# Ranking nanobody mutants against a DUF2283 protein

The target was a bacterial DUF2283 domain-containing protein: MRVRVDQQADAIYLDLTGEKIESSEEVADGTILDYDRKSNMVGIEILDASKKTGEINTLQQMSLDVATFS

The starting binder was a nanobody (VHH): QVQLVETGGGLVQPGGSLRLSCTASGFKFRSSAMNWVRQAPGKGLEWLSGISAASFEAYYADSVKGRFTISRDNAKNTLYLQMNSLQPDDTAVYFCARTKPSPDGPYFDYWGQGTQVTVSS

A model of the two together, with the target as the first chain:
Amino acid sequence: MRVRVDQQADAIYLDLTGEKIESSEEVADGTILDYDRKSNMVGIEILDASKKTGEINTLQQMSLDVATFS
Amino acid sequence: QVQLVETGGGLVQPGGSLRLSCTASGFKFRSSAMNWVRQAPGKGLEWLSGISAASFEAYYADSVKGRFTISRDNAKNTLYLQMNSLQPDDTAVYFCARTKPSPDGPYFDYWGQGTQVTVSS
């Protein structure tokens, strides 16, 4: 999974699978799901990102909390 | 009403360049994957390029990779195709098209009337 930030566009892209985006659908204001040919979700695009996450400049630091199954 | 209007076509010499524009209205342009497709005289449709909604990803057919560049300006509801190193085989009507997801795979649900590009001496 890759997280890409475009500060000029105030947008974030979560690249979930690395697969080609064939189509997209906005499911909430500024939240776009990306699909492959089989309609599997391959990415999430977040518009107006500073309104959702705070200042986009602070997105240079991220924390990942990974739970394990046991 | 969904409308897509292509402009920027014309006559150009081999090796020349053109920039096509596609102005969209009647739908939320920023949330749609968009494409360029062409139809040469007497031929079927050929997909050339696609771009994701926020422009994070762009894709190209092998026939145009390195010569054509897709881009978009979501604030202006406009899709672009910069075409360089044009050759006579690039002569076609060029369409922009919106991709719609479906359970049976994506398809183009809207496209414009097209703009003619002619590459000739």
């Amino acid at each position: 999974m890759r997280v890409r930030v475009d500060q000029q566009a105030d947008a974030i892209y979560l690249d979930l699978t690395g697969e080609k985006i064939e189509s997209s659908e906005e499911v909430a204001d500024g939240t776009i799901l990306d699909y492959d040919r089989k309609s599997n979700m391959v990415g999430i695009e977040i518009l107006d990102a500073s309104k959702k996450t705070g200042e986009i400049n602070t997105l240079q630091q991220m924390s990942l909390d990974v739970a394990t199954f046991s | 009403q969904v409308q897509l209007v292509e402009t920027g076509g014309g006559l150009v010499q081999p090796g020349g360049s053109l920039r096509l524009s596609c102005t969209a209205s009647g739908f939320k342009f920023r949330s749609s994957a968009m494409n360029w497709v062409r139809q040469a005289p007497g031929k079927g449709l050929e997909w050339l390029s696609g771009i994701s909604a926020a422009s994070f990803e762009a894709y190209y057919a092998d026939s145009v990779k390195g010569r054509f560049t897709i881009s978009r300006d979501n604030a202006k509801n406009t899709l672009y195709l910069q075409m360089n190193s044009l050759q006579p085989d690039d002569t076609a009507v060029y369409f922009c098209a919106r991709t719609k997801p479906s359970p049976d795979g994506p398809y183009f649900d809207y496209w414009g009337q097209g703009t003619q590009v002619t590459v000739s001496s």

The site spanned the target's strands and adjoining loops. The binder's CDR1 faced an acidic patch formed by target Glu26, Asp29 and Asp48. CDR2 lay across target Arg4, Tyr13 and Ile21, while CDR3 reached target Glu22, Ser23 and the stretch from Tyr35 to Ser39. Numbering runs sequentially along each chain, without an antibody scheme.

All structures and effects on binding were computed from predicted interfaces, not measured. Each mutant was made from, and compared with, the best design so far, called the reference.

## S102G

Binder Ser102, in CDR3, made a backbone hydrogen bond to target Ser39. The predicted verdict on S102G was an equivalent binder, so the reference stayed. Gly102 only grazed Ser39, suggesting that neither the serine side chain nor that bond contributed much.

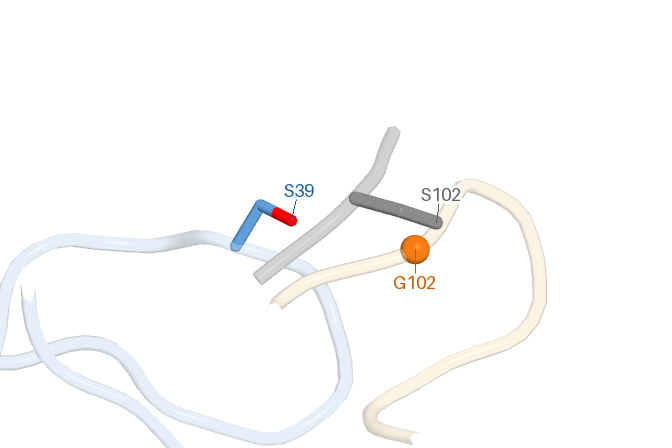
S102G beside target Ser39, with the old side chain gray, the new one orange and the target blue. In every panel, a dashed line is a polar contact in that particular model; only those that persist from model to model count as bonds in the text.

## E57D, Y59Q and P101I

In CDR2, Glu57 formed a salt bridge with target Arg4 and touched Ile21, while Tyr59 lay against target Lys20 and Ile21, hydrogen-bonding to the latter's backbone. CDR3's Pro101 rested on target Ser23 and Tyr35. As modelled, these mutations probably impaired binding, and they were dropped. No reliable pose emerged, so contacts could not explain the decline.

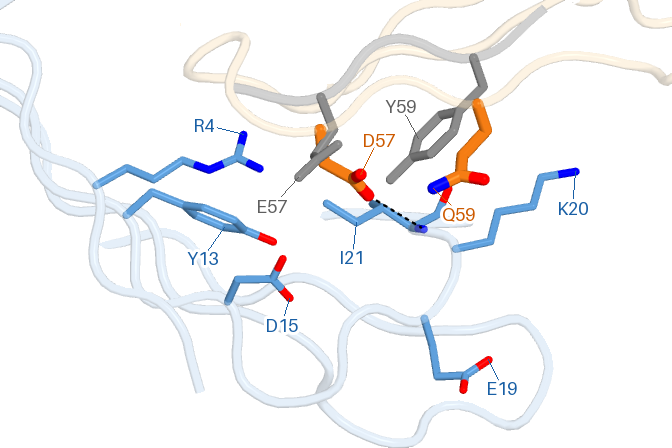
E57D and Y59Q near target Arg4, Asp15, Lys20 and Ile21.

## F56H and Y59N

CDR2's Phe56 nestled among target Arg4, Asp6, Ala11, Ile12 and Tyr13, with a backbone hydrogen bond to Arg4. Binder Tyr59 covered target Lys20 and Ile21. Against the reference, F56H with Y59N was predicted to be weaker and was discarded. Its placement was uncertain, but exchanging large aromatics for smaller polar groups may have cost packing.

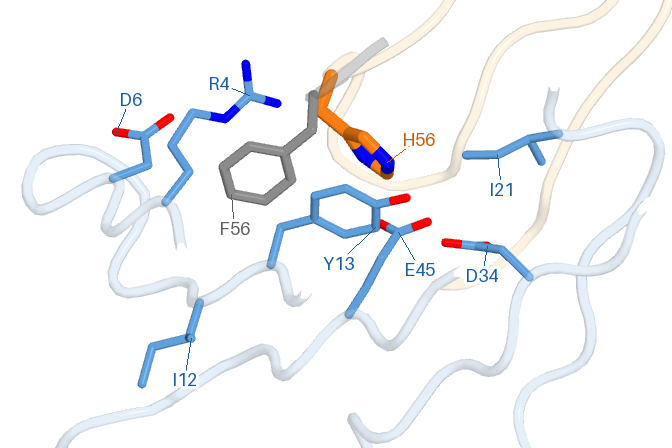
F56H among target Arg4, Asp6, Ile12 and Tyr13.

## F56Q and Y59E

Glutamine replaced the binder's Phe56 ring beside target Tyr13, and glutamate replaced its Tyr59 ring over target Lys20 and Ile21. The computed verdict was an impaired binder, leaving the reference unchanged. The mutant could not be placed confidently. Lost aromatic surface was a plausible cause, though neither mutation was isolated.

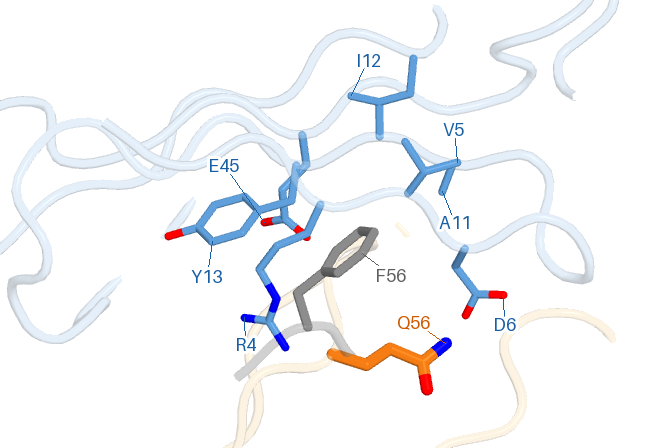
F56Q laid onto the reference pose, near target Arg4, Ala11 and Tyr13.

## S31A and Y59P

CDR1's Ser31 hydrogen-bonded to target Glu26 and touched Ile32, while binder Tyr59 bonded to the backbone of target Ile21. S31A with Y59P probably reduced predicted binding and was not kept. There was no dependable pose to interpret. In general, alanine cannot supply serine's hydroxyl, and proline can disrupt a strand.

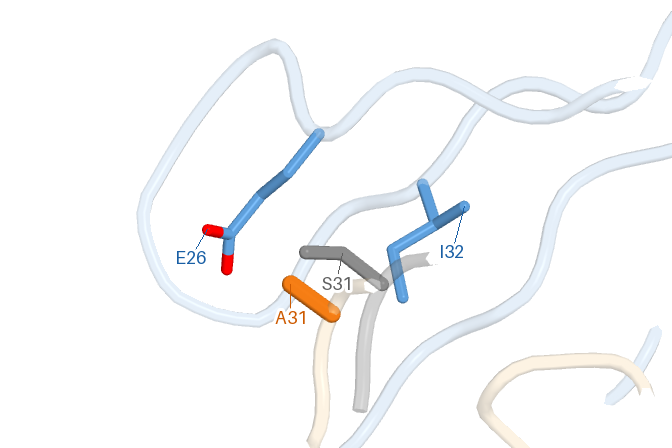
S31A beside target Glu26 and Ile32.

## T99A and S102L

In CDR3, Thr99 rested against target Ser23, and Ser102 made its backbone bond to target Ser39. Compared with the reference, this mutant was predicted to be stronger, and both mutations were carried forward.

Ala99 still touched Ser23, whereas Leu102 only brushed Ser39. Framework Trp47 gained contact with target Lys20, and binder Pro106 left target Glu22 and Arg37. The binder may have settled differently on the site, but neither mutation could be credited alone.

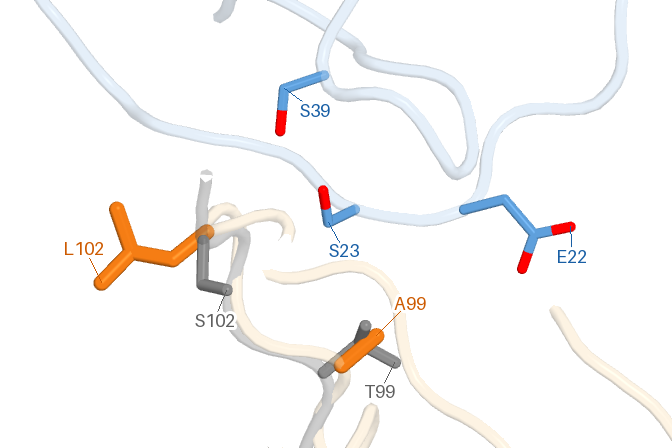
T99A and S102L with target Glu22, Ser23 and Ser39.

## R30F, F56Y and K100A

CDR1's Arg30 formed salt bridges with target Glu26, Asp29 and Asp48. Binder Phe56 occupied the patch around target Tyr13, and CDR3's Lys100 made a backbone hydrogen bond to target Ser23. The prediction was a greatly impaired binder, which was discarded. No trustworthy pose emerged. Removing positive charges near an acidic surface could have hurt, as could adding a hydroxyl to a closely packed ring.

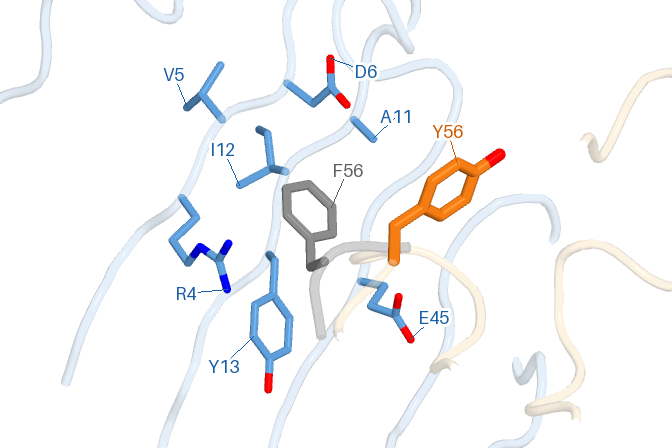
F56Y laid onto the reference pose, near target Arg4, Val5 and Tyr13.

## A33Y

CDR1's small Ala33 touched target Ser23. By computation, A33Y probably improved binding, and it became the reference. Tyr33 stretched across target Ile21, Glu22 and Ser23 and hydrogen-bonded to the Ile21 backbone. The ring likely filled space that alanine had left open, although this mutant could not separate packing from hydrogen bonding.

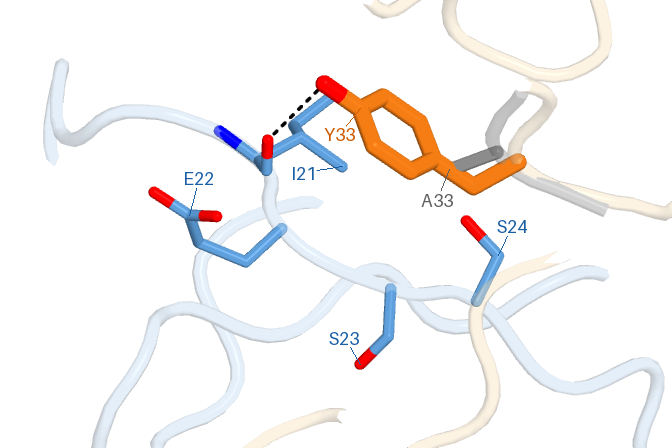
A33Y alongside target Ile21, Glu22, Ser23 and Ser24.

## F56E

Binder Phe56 contacted target Arg4, Val5, Asp6, Ala11, Ile12 and Tyr13. Against the reference, F56E was predicted to be far weaker and was dropped. Glu56 held no stable contact, and although some packing appeared elsewhere, binder Arg30 lost its salt bridge to target Asp29. This single mutation suggested that the patch needed a nonpolar ring, despite the nearby positive charge of target Arg4.

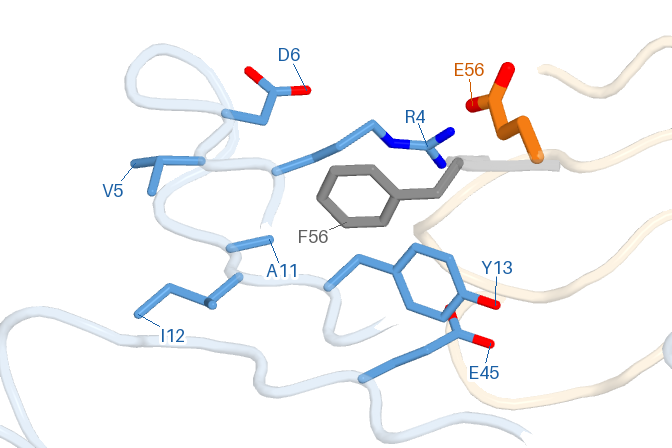
F56E with target Arg4, Asp6, Ala11 and Tyr13.

## S52I and G105A

CDR2's Ser52 lightly touched target Ile21 and Glu45, and CDR3's Gly105 skimmed target Arg37. The modelled verdict was a greatly impaired binder, so the reference stood. Ile52 pressed against target Tyr13, Ile21 and Glu45, while Ala105 found no lasting partner. Binder Glu57 lost contact with target Ile21, and binder Ala99 with target Ser23. Added bulk may have displaced these neighbours.

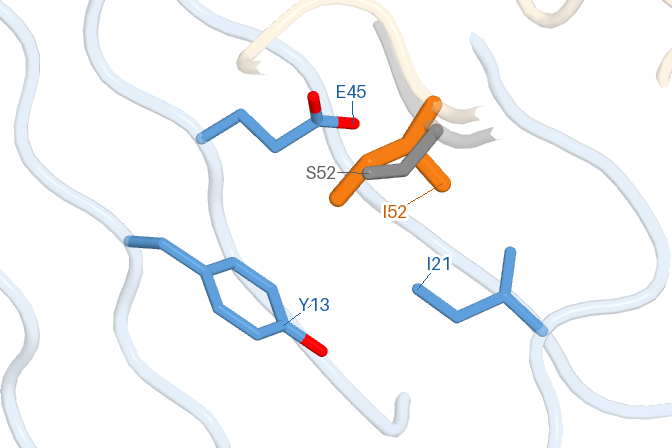
S52I near target Tyr13, Ile21 and Glu45.

## Y33F, L102S and P103D

Binder Tyr33 covered target Ile21 through Ser23 and bonded to the Ile21 backbone. In CDR3, Leu102 by now made a backbone bond to target Ser39, and Pro103 grazed target Lys38 and Ser39. Together, the mutations probably improved predicted binding, and this mutant became the reference.

Phe33 kept the packing without the hydrogen bond, suggesting that the ring mattered more than the hydroxyl. Ser102 retained the backbone bond, and Asp103 had no steady partner. These contacts did not explain the gain.

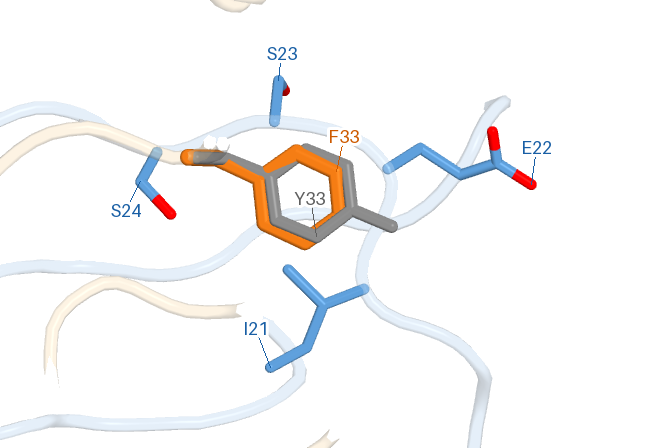
Y33F alongside target Ile21, Glu22, Ser23 and Ser24.

## S102G and P106L

In CDR3, Ser102 bonded to target Ser39, and Pro106 lay against target Glu22 and Arg37. Relative to the reference, the mutant was computed to be weaker and was set aside. Gly102 kept the backbone bond, but Leu106 lost Arg37, and binder Pro101 lost target Ser24 and Glu25. Since S102G alone had been neutral in the starting design, P106L was the likelier cause, perhaps through a looser loop.

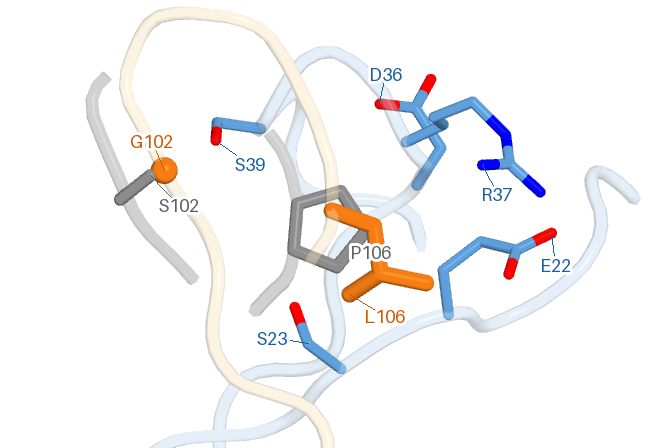
P106L and S102G with target Glu22, Arg37 and Ser39.

## F33M, F56P and P106S

Binder Phe33 covered target Ile21 through Ser23, Phe56 sat between target Arg4 and Tyr13, and Pro106 met target Glu22 and Arg37. The predicted verdict was a much poorer binder, which was not kept. Met33 lost Glu22, Pro56 scarcely reached Arg4, and Ser106 lost Arg37 while hydrogen-bonding to Ser23. Vacating the Phe56 patch probably contributed, as with F56E.

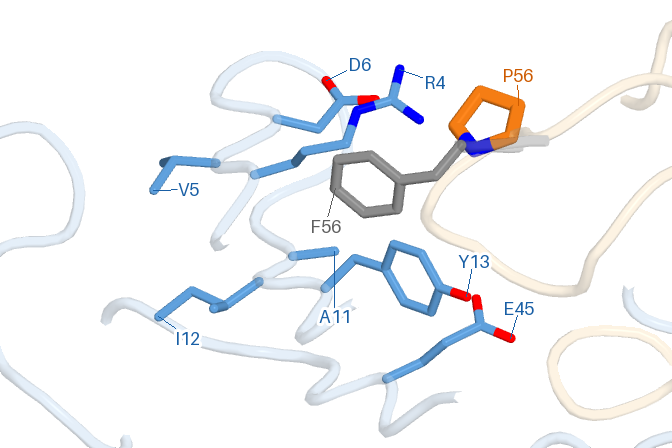
F56P with target Arg4, Asp6, Ile12 and Tyr13.

## A99T, K100N and S102L

Within CDR3, Ala99 touched target Ser23, Lys100 skimmed target Ser23 through Glu25, and Ser102 bonded to target Ser39. As modelled, these mutations probably impaired binding severely, and the reference remained.

Thr99 kept its contact, Asn100 grazed Ser23, and Leu102 had no stable partner. Despite new polar contacts elsewhere, binder Phe33 and Pro101 both lost their packing against target Ser23. One reading was that the altered loop disturbed the fit around that residue.

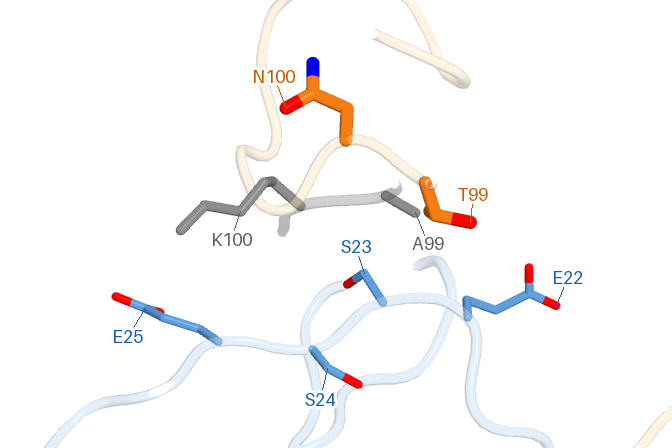
A99T and K100N beside target Glu22, Ser23, Ser24 and Glu25.

## S31Y and F56L

Binder Ser31 touched target Glu26 and Ile32, while Phe56 spanned the target strands bearing Val5 and Ile12. Against the reference, this pair was predicted to be far weaker and was dropped.

Tyr31 made broader contacts and hydrogen-bonded to target Asp29, but binder Lys28 and Arg30 lost their salt bridges to that residue. Leu56 no longer reached target Val5, Ala11 or Ile12. Either disrupted charge pairing or reduced packing could have been responsible.

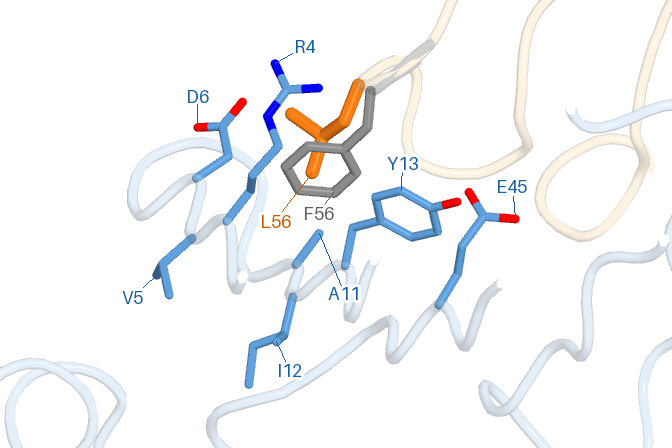
F56L among target Arg4, Val5, Ala11, Ile12 and Tyr13.

## S31K

Binder Ser31, resting on target Glu26 and Ile32, was mutated alone. The computed verdict on S31K was an impaired binder, so serine stayed. Lys31 formed salt bridges with target Glu26 and Asp29, but binder Lys28 and Arg30 again lost theirs to Asp29. Like tyrosine, lysine seemed to compete with its neighbours for an acid they already engaged.

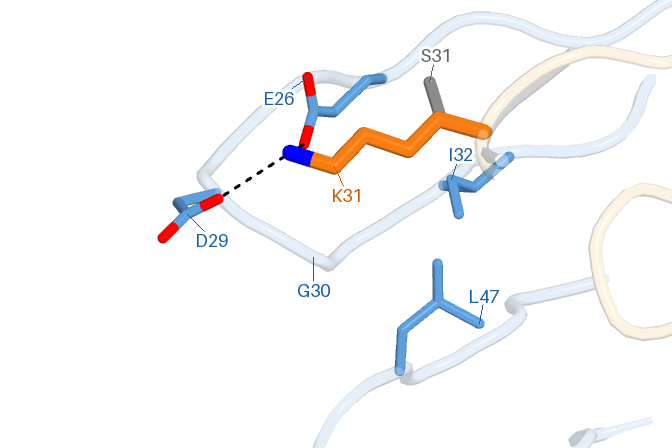
S31K near target Glu26, Asp29 and Ile32.

## K28N, Y59Q and S102H

Binder Lys28 paired with target Glu26 and Asp29, Tyr59 covered target Lys20 and Ile21, and Ser102 bonded to target Ser39. The combination probably weakened predicted binding and was not adopted. Asn28 offered only a hydrogen bond to Glu26. Gln59 kept the bond to Ile21's backbone but stopped packing against that residue, and His102 preserved the Ser39 bond. Lost salt bridges and thinner packing were both plausible causes.

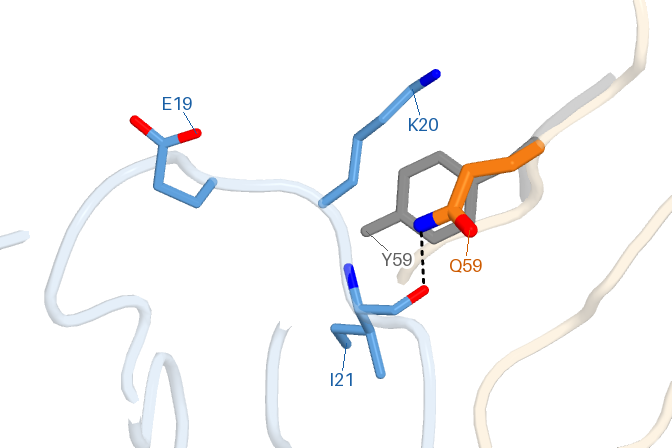
Y59Q beside target Glu19, Lys20 and Ile21.

## The resulting design and what the target favored

The best design was the Y33F, L102S and P103D mutant: QVQLVETGGGLVQPGGSLRLSCTASGFKFRSSFMNWVRQAPGKGLEWLSGISAASFEAYYADSVKGRFTISRDNAKNTLYLQMNSLQPDDTAVYFCARAKPSDDGPYFDYWGQGTQVTVSS

It differed from the start by A33F, T99A and P103D, since position 102 had returned to serine. It ranked far above the start in predicted binding, with a confidently modelled interface.

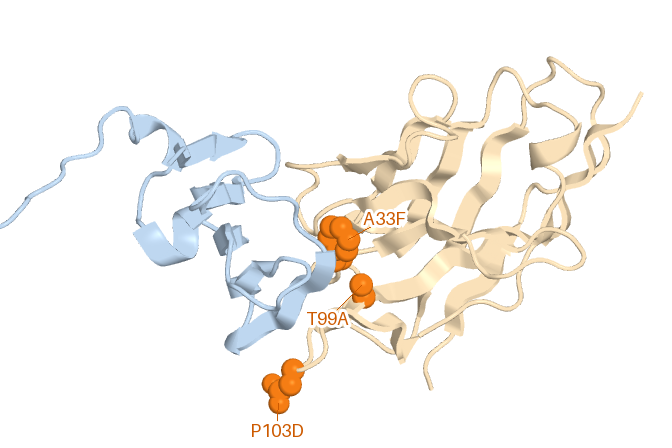
The whole final complex, with the target pale blue, the binder pale orange and side chains differing from the start as orange spheres.

The predictions favored an interface carried by aromatic side chains. Binder Phe56 suited the patch around target Ala11, Ile12 and Tyr13, and every mutant replacing it fared worse, although only glutamate was tested alone. Binder position 33 favored a ring over target Ile21 through Ser23, with no apparent need for a hydroxyl. Binder Tyr59 looked worth keeping against target Lys20 and Ile21, though it was changed only in combinations.

At the target's acidic patch, the predictions favored positive binder residues at 28 and 30 beside a small Ser31. In CDR3, combined mutations tentatively supported a small residue at 99 and prolines at 101 and 106, while position 102, which bonded through its backbone, seemed more tolerant. The changes to avoid were replacing Phe56, putting long side chains at 31 and possibly adding bulk at 52, since new contacts at 31 and 52 came with the loss of existing ones.